A methionine on the N-terminal strand of the target, a cupin domain-containing protein from Microbacteriaceae, was the landmark of this site. It lay where a strand and a helix of the starting 65-residue minibinder met a largely hydrophobic sheet. All structures and outcomes here were computed, and none was checked by experiment.

Target sequence: MQHIGMTANALRPGEEAGYWHTHTRIEELYVVLEGRGQMGLDDDVIDVGPGSVVRVGQNVWRTWRAMPDGDGELRWLCIRAGGEALPPLPDDSSRDPERPMPW

Starting binder: GLKKLELSLEFDDDDDEANAAAFYRAVAPFLTEKQRKVFKRPLPVIMKQIKEMGGKFYASTTTLQ

The predicted pose of the binder on its target:
């Protein structure tokens, strides 16, 4: 039996996650399908676009935005895996609303 | 907004090509034609990363109905 979770996500140009968050048990794989954006990953910032595949490990703080000068929405799949069975995701995540965005 | 996709797939650990095809077939209905082209290109890398992340694949085709 397969233990993969997946969401399809979209942000309009200039929209942001609005917070940093992390997961302690799962890893995530971000697969960008459309648009341009940035991800903050701990102290790093990377650019993403169609075809980007970004693996975010356990305990890595992440945030993201769609580029404000983009032509359309940033759209991506988030694929989650963590071994046997996925934990209930609210139980596995923490947010830091006080941490400033890196851009 | 956001749309959740829940997948229940069984793959053969020794047949990466078949596993990738099965995963693509499960995901493709939720993608536009343009998105499918973008998704298909990195698919081998995606499958490798899922395996390394602890995603499990079992030899069976019956769960892909």
């Amino acid at each position: 039996m397969q233990h993969i979770g997946m969401t399809a996500n979209a942000l309009r140009p200039g929209e942001e996650a609005g917070y940093w968050h992390t997961h302690t048990r799962i890893e995530e794989l971000y697969v960008v399908l459309e648009g341009r954006g940035q991800m903050g990953l701990d102290d790093d910032v990377i650019d993403v676009g169609p075809g980007s595949v970004v693996r975010v490990g356990q305990n890595v703080w992440r945030t993201w935005r769609a580029m404000p000068d983009g032509d359309g929405e940033l759209r991506w799949l988030c694929i989650r895996a963590g071994g046997e069975a996925l934990p209930p995701l609210p139980d596995d995540s923490s947010r830091d609303p006080e941490r400033p965005m890196p851009w | 907004g956001l749309k959740k996709l829940e997948l229940s797939l069984e793959f053969d650990d020794d047949d990466d090509e078949a596993n990738a095809a099965a995963f693509y077939r499960a995901v493709a209905p939720f993608l536009t034609e343009k998105q499918r082209k973008v998704f298909k290109r990195p698919l081998p890398v995606i499958m490798k990363q899922i395996k390394e992340m602890g995603g499990k694949f079992y030899a069976s085709t019956t769960t892909l109905q």

The binder's first strand paired with the target's N-terminal strand, and binder L5, L7, F23 and V27 surrounded that methionine, M6. The second helix lay across target L29, V31, L33 and V53, with binder E52 forming a salt bridge to target R55.

Round one combined G1A, K3R and Q49M. Binder G1 had grazed target A8, K3 had made a backbone hydrogen bond with A8, and Q49 had rested on target L29 while hydrogen bonding to R55. Predicted affinity decreased sharply, and no reliable pose emerged. Methionine is a poor partner for arginine's hydrogen bonds, which may have mattered, but the edits were not separated.

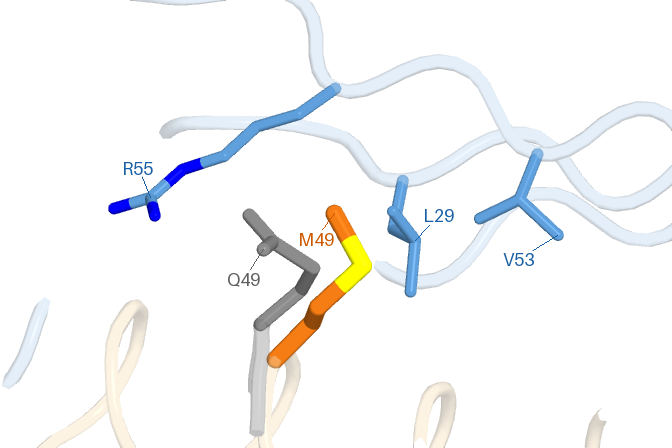
Q49M beside target L29, V53 and R55, with the old side chain gray, the new one orange and target residues blue. The close-ups each come from a single predicted structure, whose polar contacts are dashed; some don't hold up in repeat predictions, and the text doesn't count them.

Round two made F57D, at a binder loop residue with no lasting target contact. The predicted effect was positive, and this became the running best. The aspartate made no steady contact either, so the interface offered no direct explanation.

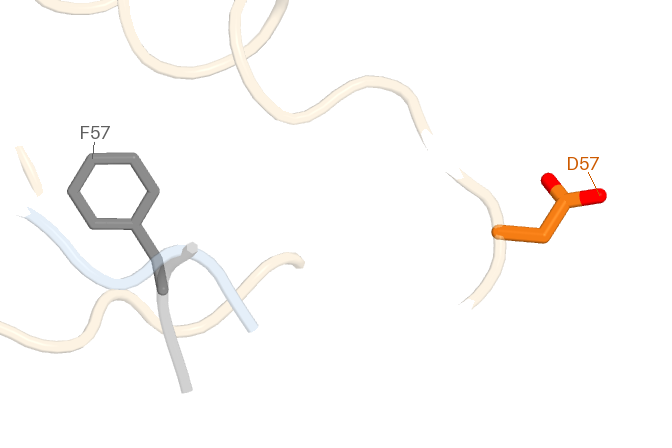
F57D, with the old binder laid onto the new pose and no target residue near enough to draw.

In round three, I50A shortened a second-helix residue that had packed against target I4 and I79, its backbone hydrogen bonding to Q2. The calculation strongly disfavored it, and the binder could not be placed with confidence. Alanine was probably too small to fill that hydrophobic space.

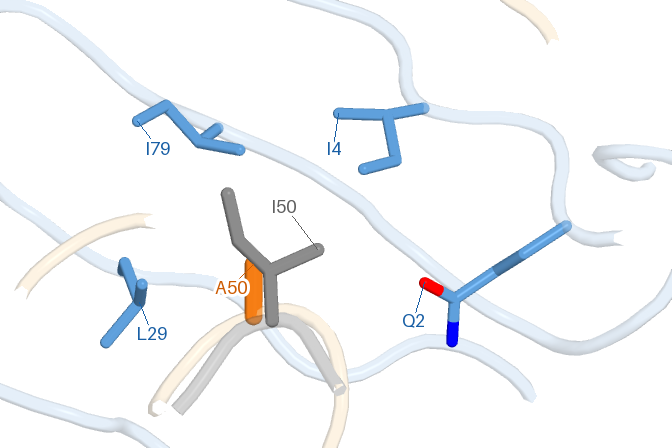
I50A among target Q2, I4, L29 and I79.

Round four brought L9V, F39R and T62F. Binder L9 had only brushed target Q2, H3 and I4, F39 had sat on target L33 and L77, and T62 had lacked a steady partner. The variant was far inferior by the score, with no dependable pose. Putting a charge on a leucine patch was a plausible cause, though the other edits could have contributed.

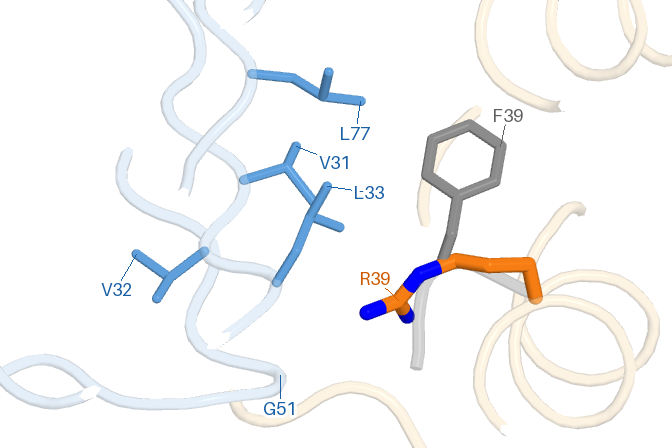
F39R near target V31, L33 and L77.

Round five tested F23H in the binder's first helix, where the phenylalanine had contacted target I4 and I79. Predicted affinity was much lower, and the docking became uncertain. Histidine kept a ring, but a smaller, polar one that presumably suited these aliphatic neighbors poorly.

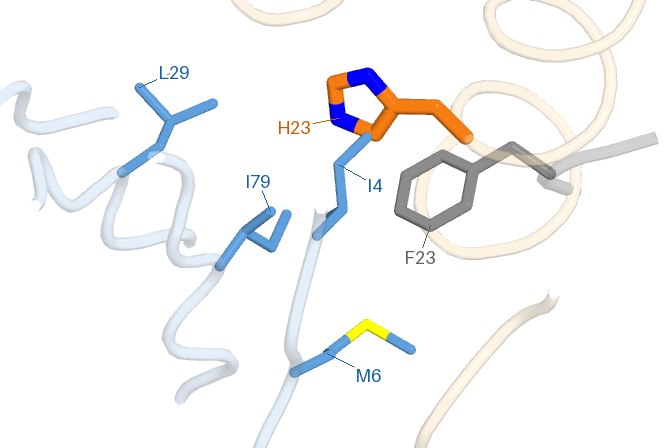
F23H with target I4, M6, L29 and I79.

S60R, in round six, replaced a binder loop serine that had no regular contact with the target. Predicted affinity was essentially unchanged, and the running best stood. The arginine found no lasting partner either, which probably explained the indifference.

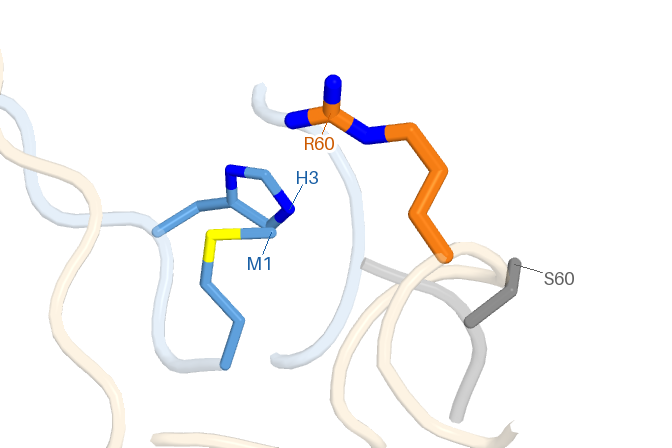
S60R near target M1 and H3, with the old binder laid onto the new pose.

Round seven joined E6N, V38L and L64A. Binder E6 had skimmed target M6, V38 had packed on target L33 and P50, and L64 had held no steady contact. The predicted effect was strongly negative. Binder L38 kept both partners and added G51, N6 lightly touched target M6 and R80, and A64 stayed free. Elsewhere, binder L5 shifted from target M6 to T7, F11 lost Q2 and Q35 lost its packing on E34, while L31 gained L33 and F39 gained V31. This suggested a less favorable seating that no single edit could be blamed for.

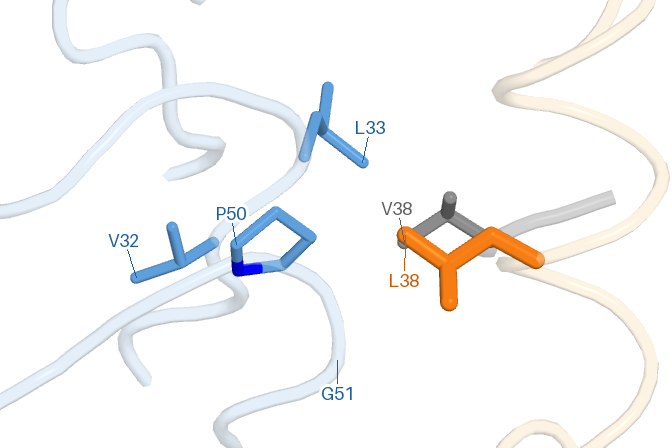
V38L beside target V32, L33, P50 and G51.

Round eight introduced D16E in the first helix, with S60P and L64I toward the C terminus. None of the old residues had touched the target consistently. The calculation favored the variant, and all three edits were carried forward. Binder E16 and P60 remained without stable contacts, but I64 formed a backbone hydrogen bond with target V53. Anchoring the tail may have helped, although the credit belonged to the group.

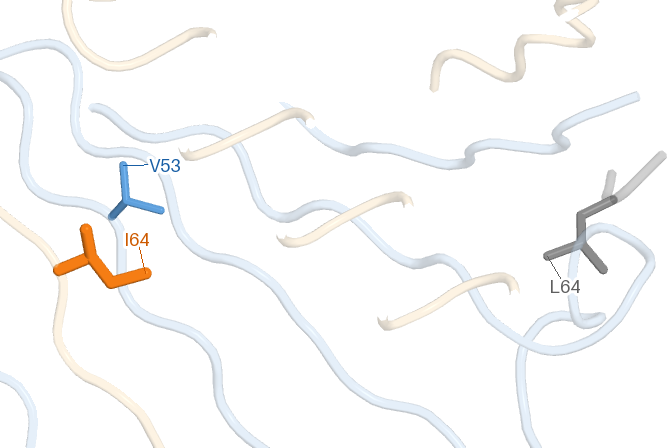
L64I beside target V53, with the old binder laid onto the new pose.

In round nine, the edits were F11Y, L31D and M53I, all in binder loops. F11 had leaned on target Q2 and I4, L31 had just reached target L33, and M53 had nestled among target E27, E28, L29, R55, R80 and A81. Predicted affinity decreased steeply, and no credible complex was obtained. A branched isoleucine might have fitted methionine's niche badly, or aspartate might have been unwelcome near L33.

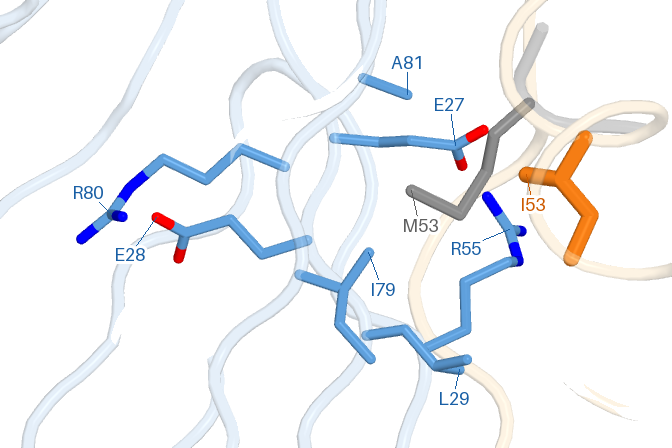
M53I among target E27, E28, L29, R55, R80 and A81.

Round ten tried V38I, M53Q and T61I. Binder V38 had covered target L33 and P50, M53 had occupied the same niche, and T61, in the second strand, had touched target L41. This design was markedly inferior by the score and had no trustworthy pose. Glutamine offered similar length with a polar tip, perhaps a poor exchange, but crowding at binder position 38 or 61 was also possible.

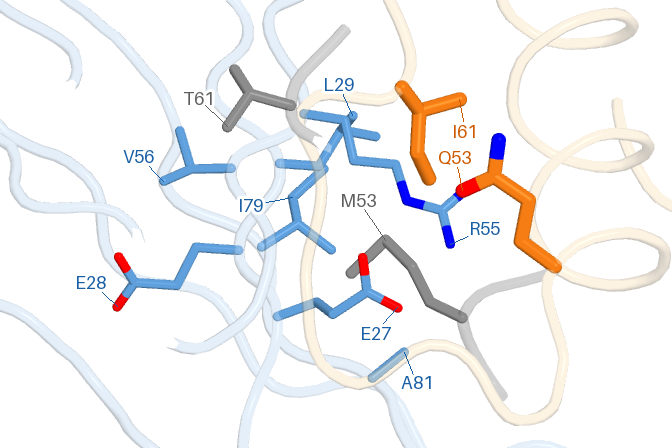
M53Q and T61I near target E27, L29, R55 and A81, with the variant laid onto the earlier design's pose.

Round eleven combined F23M, M53G and Q65D. Binder F23 had by then been packing on target I4 and M6, M53 had filled its niche beside L29, and Q65 had grazed target S52. Predicted affinity was far lower. Binder M23 only brushed its partners, G53 kept a faint touch on target E27, and D65 had no steady contact. Binder I50 also lost its packing on target Q2 and I79, and the E52 salt bridge disappeared. New contacts from binder Q49, G54 and Y58, to target R55, E27 and L41 respectively, apparently could not offset the thinner hydrophobic packing.

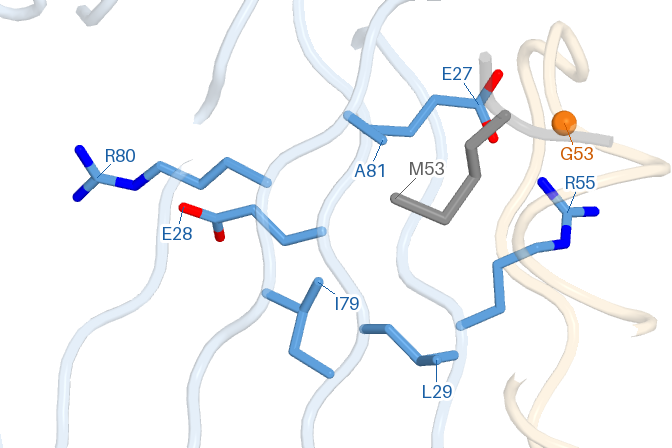
M53G with target E27, E28, L29, R55 and A81.

Round twelve paired K4I with I64L, which restored the original leucine. Binder K4, in the first strand, had made only glancing contact with target M6 and T7, while I64 had hydrogen bonded through its backbone to target V53. Predicted affinity increased, making this the running best. Binder I4 packed on target M6 and A8 and made a backbone bond to M6, while L64 kept the V53 bond and added packing there. The backbone bond to target A8 passed from binder K3 to L2, and binder L7 and L9 took over target I4 from F11. Isoleucine's hydrophobicity and preference for strands probably improved the pairing.

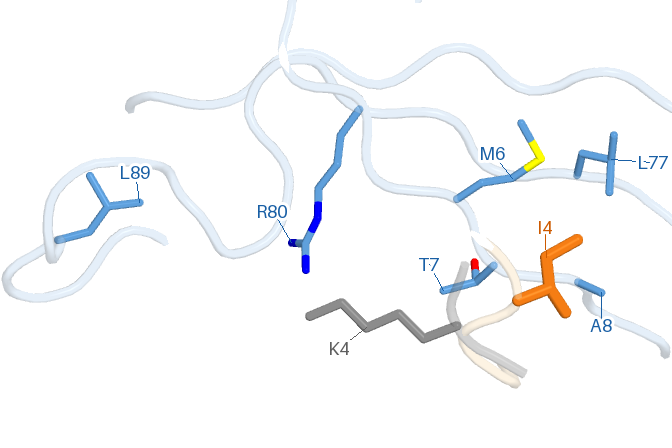
K4I beside target M6, T7, A8 and L77.

Round thirteen made I4K alone, replacing the binder isoleucine that had gripped target M6 and A8. The predicted effect was negative, and the isoleucine was kept. Lysine again merely skimmed target M6 and T7. Binder L2 lost its bond to A8, and L7 and L9 came away from target I4. This reversal isolated the isoleucine's benefit and suggested that it steadied the whole strand.

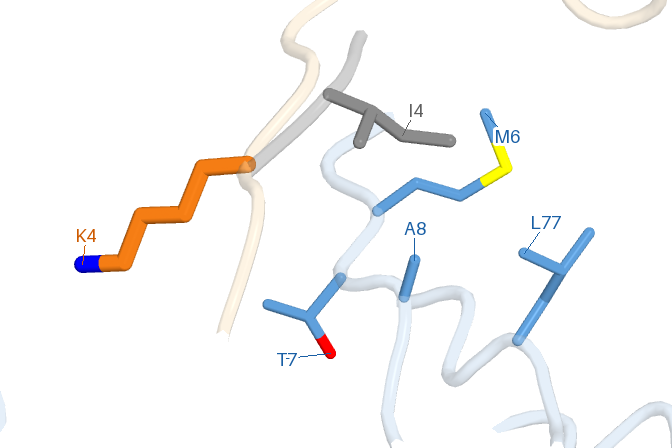
I4K beside target M6, T7 and A8.

In round fourteen, S8L replaced a first-strand serine that had touched target M1 and hydrogen bonded to H3. It was heavily disfavored by the calculation, leaving the pose unresolved. Leucine removed the hydroxyl and added bulk, either of which could have upset the pairing.

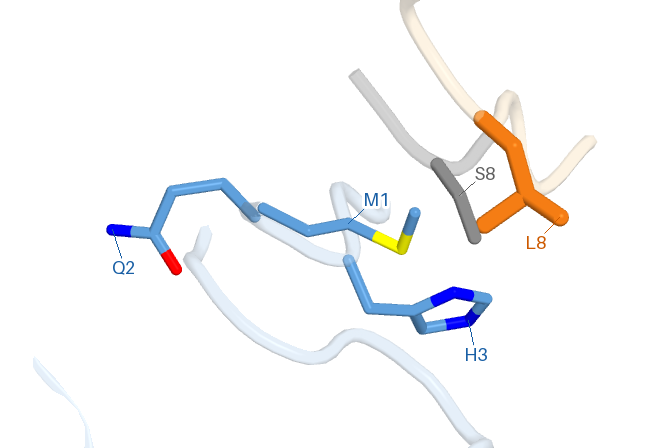
S8L near target M1, Q2 and H3, with the variant laid onto the earlier design's pose.

Round fifteen made M53K. The binder methionine had packed against target E27, E28, L29, R55 and A81, with a backbone hydrogen bond to Q2. Predicted affinity was drastically lower, and no convincing placement remained. Despite the nearby glutamates, the niche seemed to prefer a long, unbranched, nonpolar side chain, consistent with the earlier isoleucine, glutamine and glycine variants. Target R55 might also have repelled the lysine.

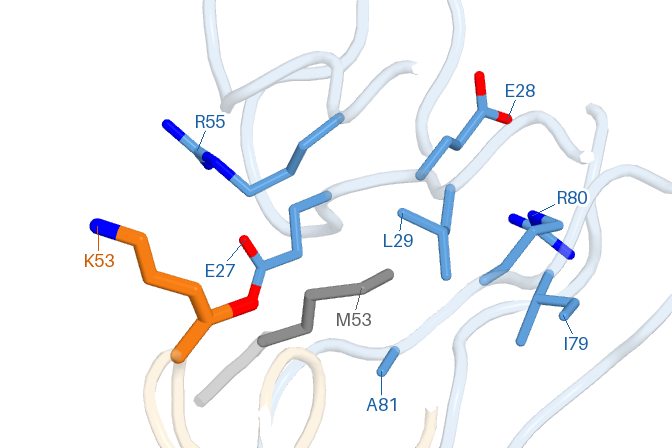
M53K among target E27, E28, L29, R55 and A81.

Round sixteen combined I4W, F23V and V45L. Binder I4 had held target M6 and A8, F23 had covered target I4 and M6, and V45, in the second helix, had lacked a steady contact. The predicted effect was severely negative, with no reliable pose to inspect. Tryptophan may have crowded the strand, and valine may have left a gap where the phenyl ring had been, but neither was isolated.

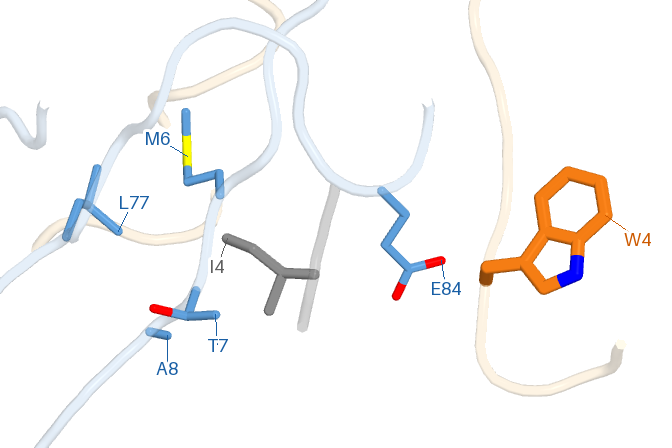
I4W near target M6, T7, A8 and L77, with the variant laid onto the earlier design's pose.

The best design overall came from round twelve and carried K4I, D16E, F57D and S60P. It was far superior to the start by the score, and its interface was modelled with confidence.

Final binder: GLKILELSLEFDDDDEEANAAAFYRAVAPFLTEKQRKVFKRPLPVIMKQIKEMGGKDYAPTTTLQ

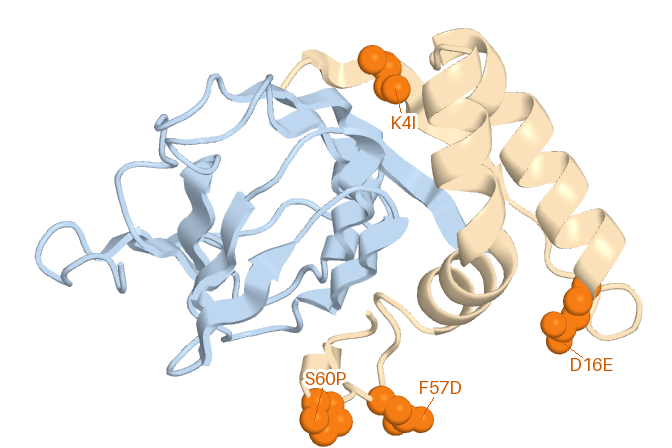
The whole final complex, with the target pale blue, the binder pale orange and side chains differing from the start as orange spheres.

For this target, the predictions favored a binder strand paired along target Q2 to A8, with isoleucine at binder position 4 against M6 and a small hydrogen-bonding serine at position 8 beside H3. They favored substantial nonpolar side chains over the sheet: binder F23 on target I4 and M6, I50 on I79, and M53 in the niche by L29 and A81. With less direct evidence, they supported keeping binder V38 and F39 over target L33, polar Q49 and E52 at target R55, and the tail paired with target V53. Away from steady contact, aspartate was preferred to phenylalanine at binder position 57, and position 60 was tolerant. The changes to avoid were shrinking the hydrophobic anchors, making them polar or charged, and placing a bulky hydrophobe at binder position 8.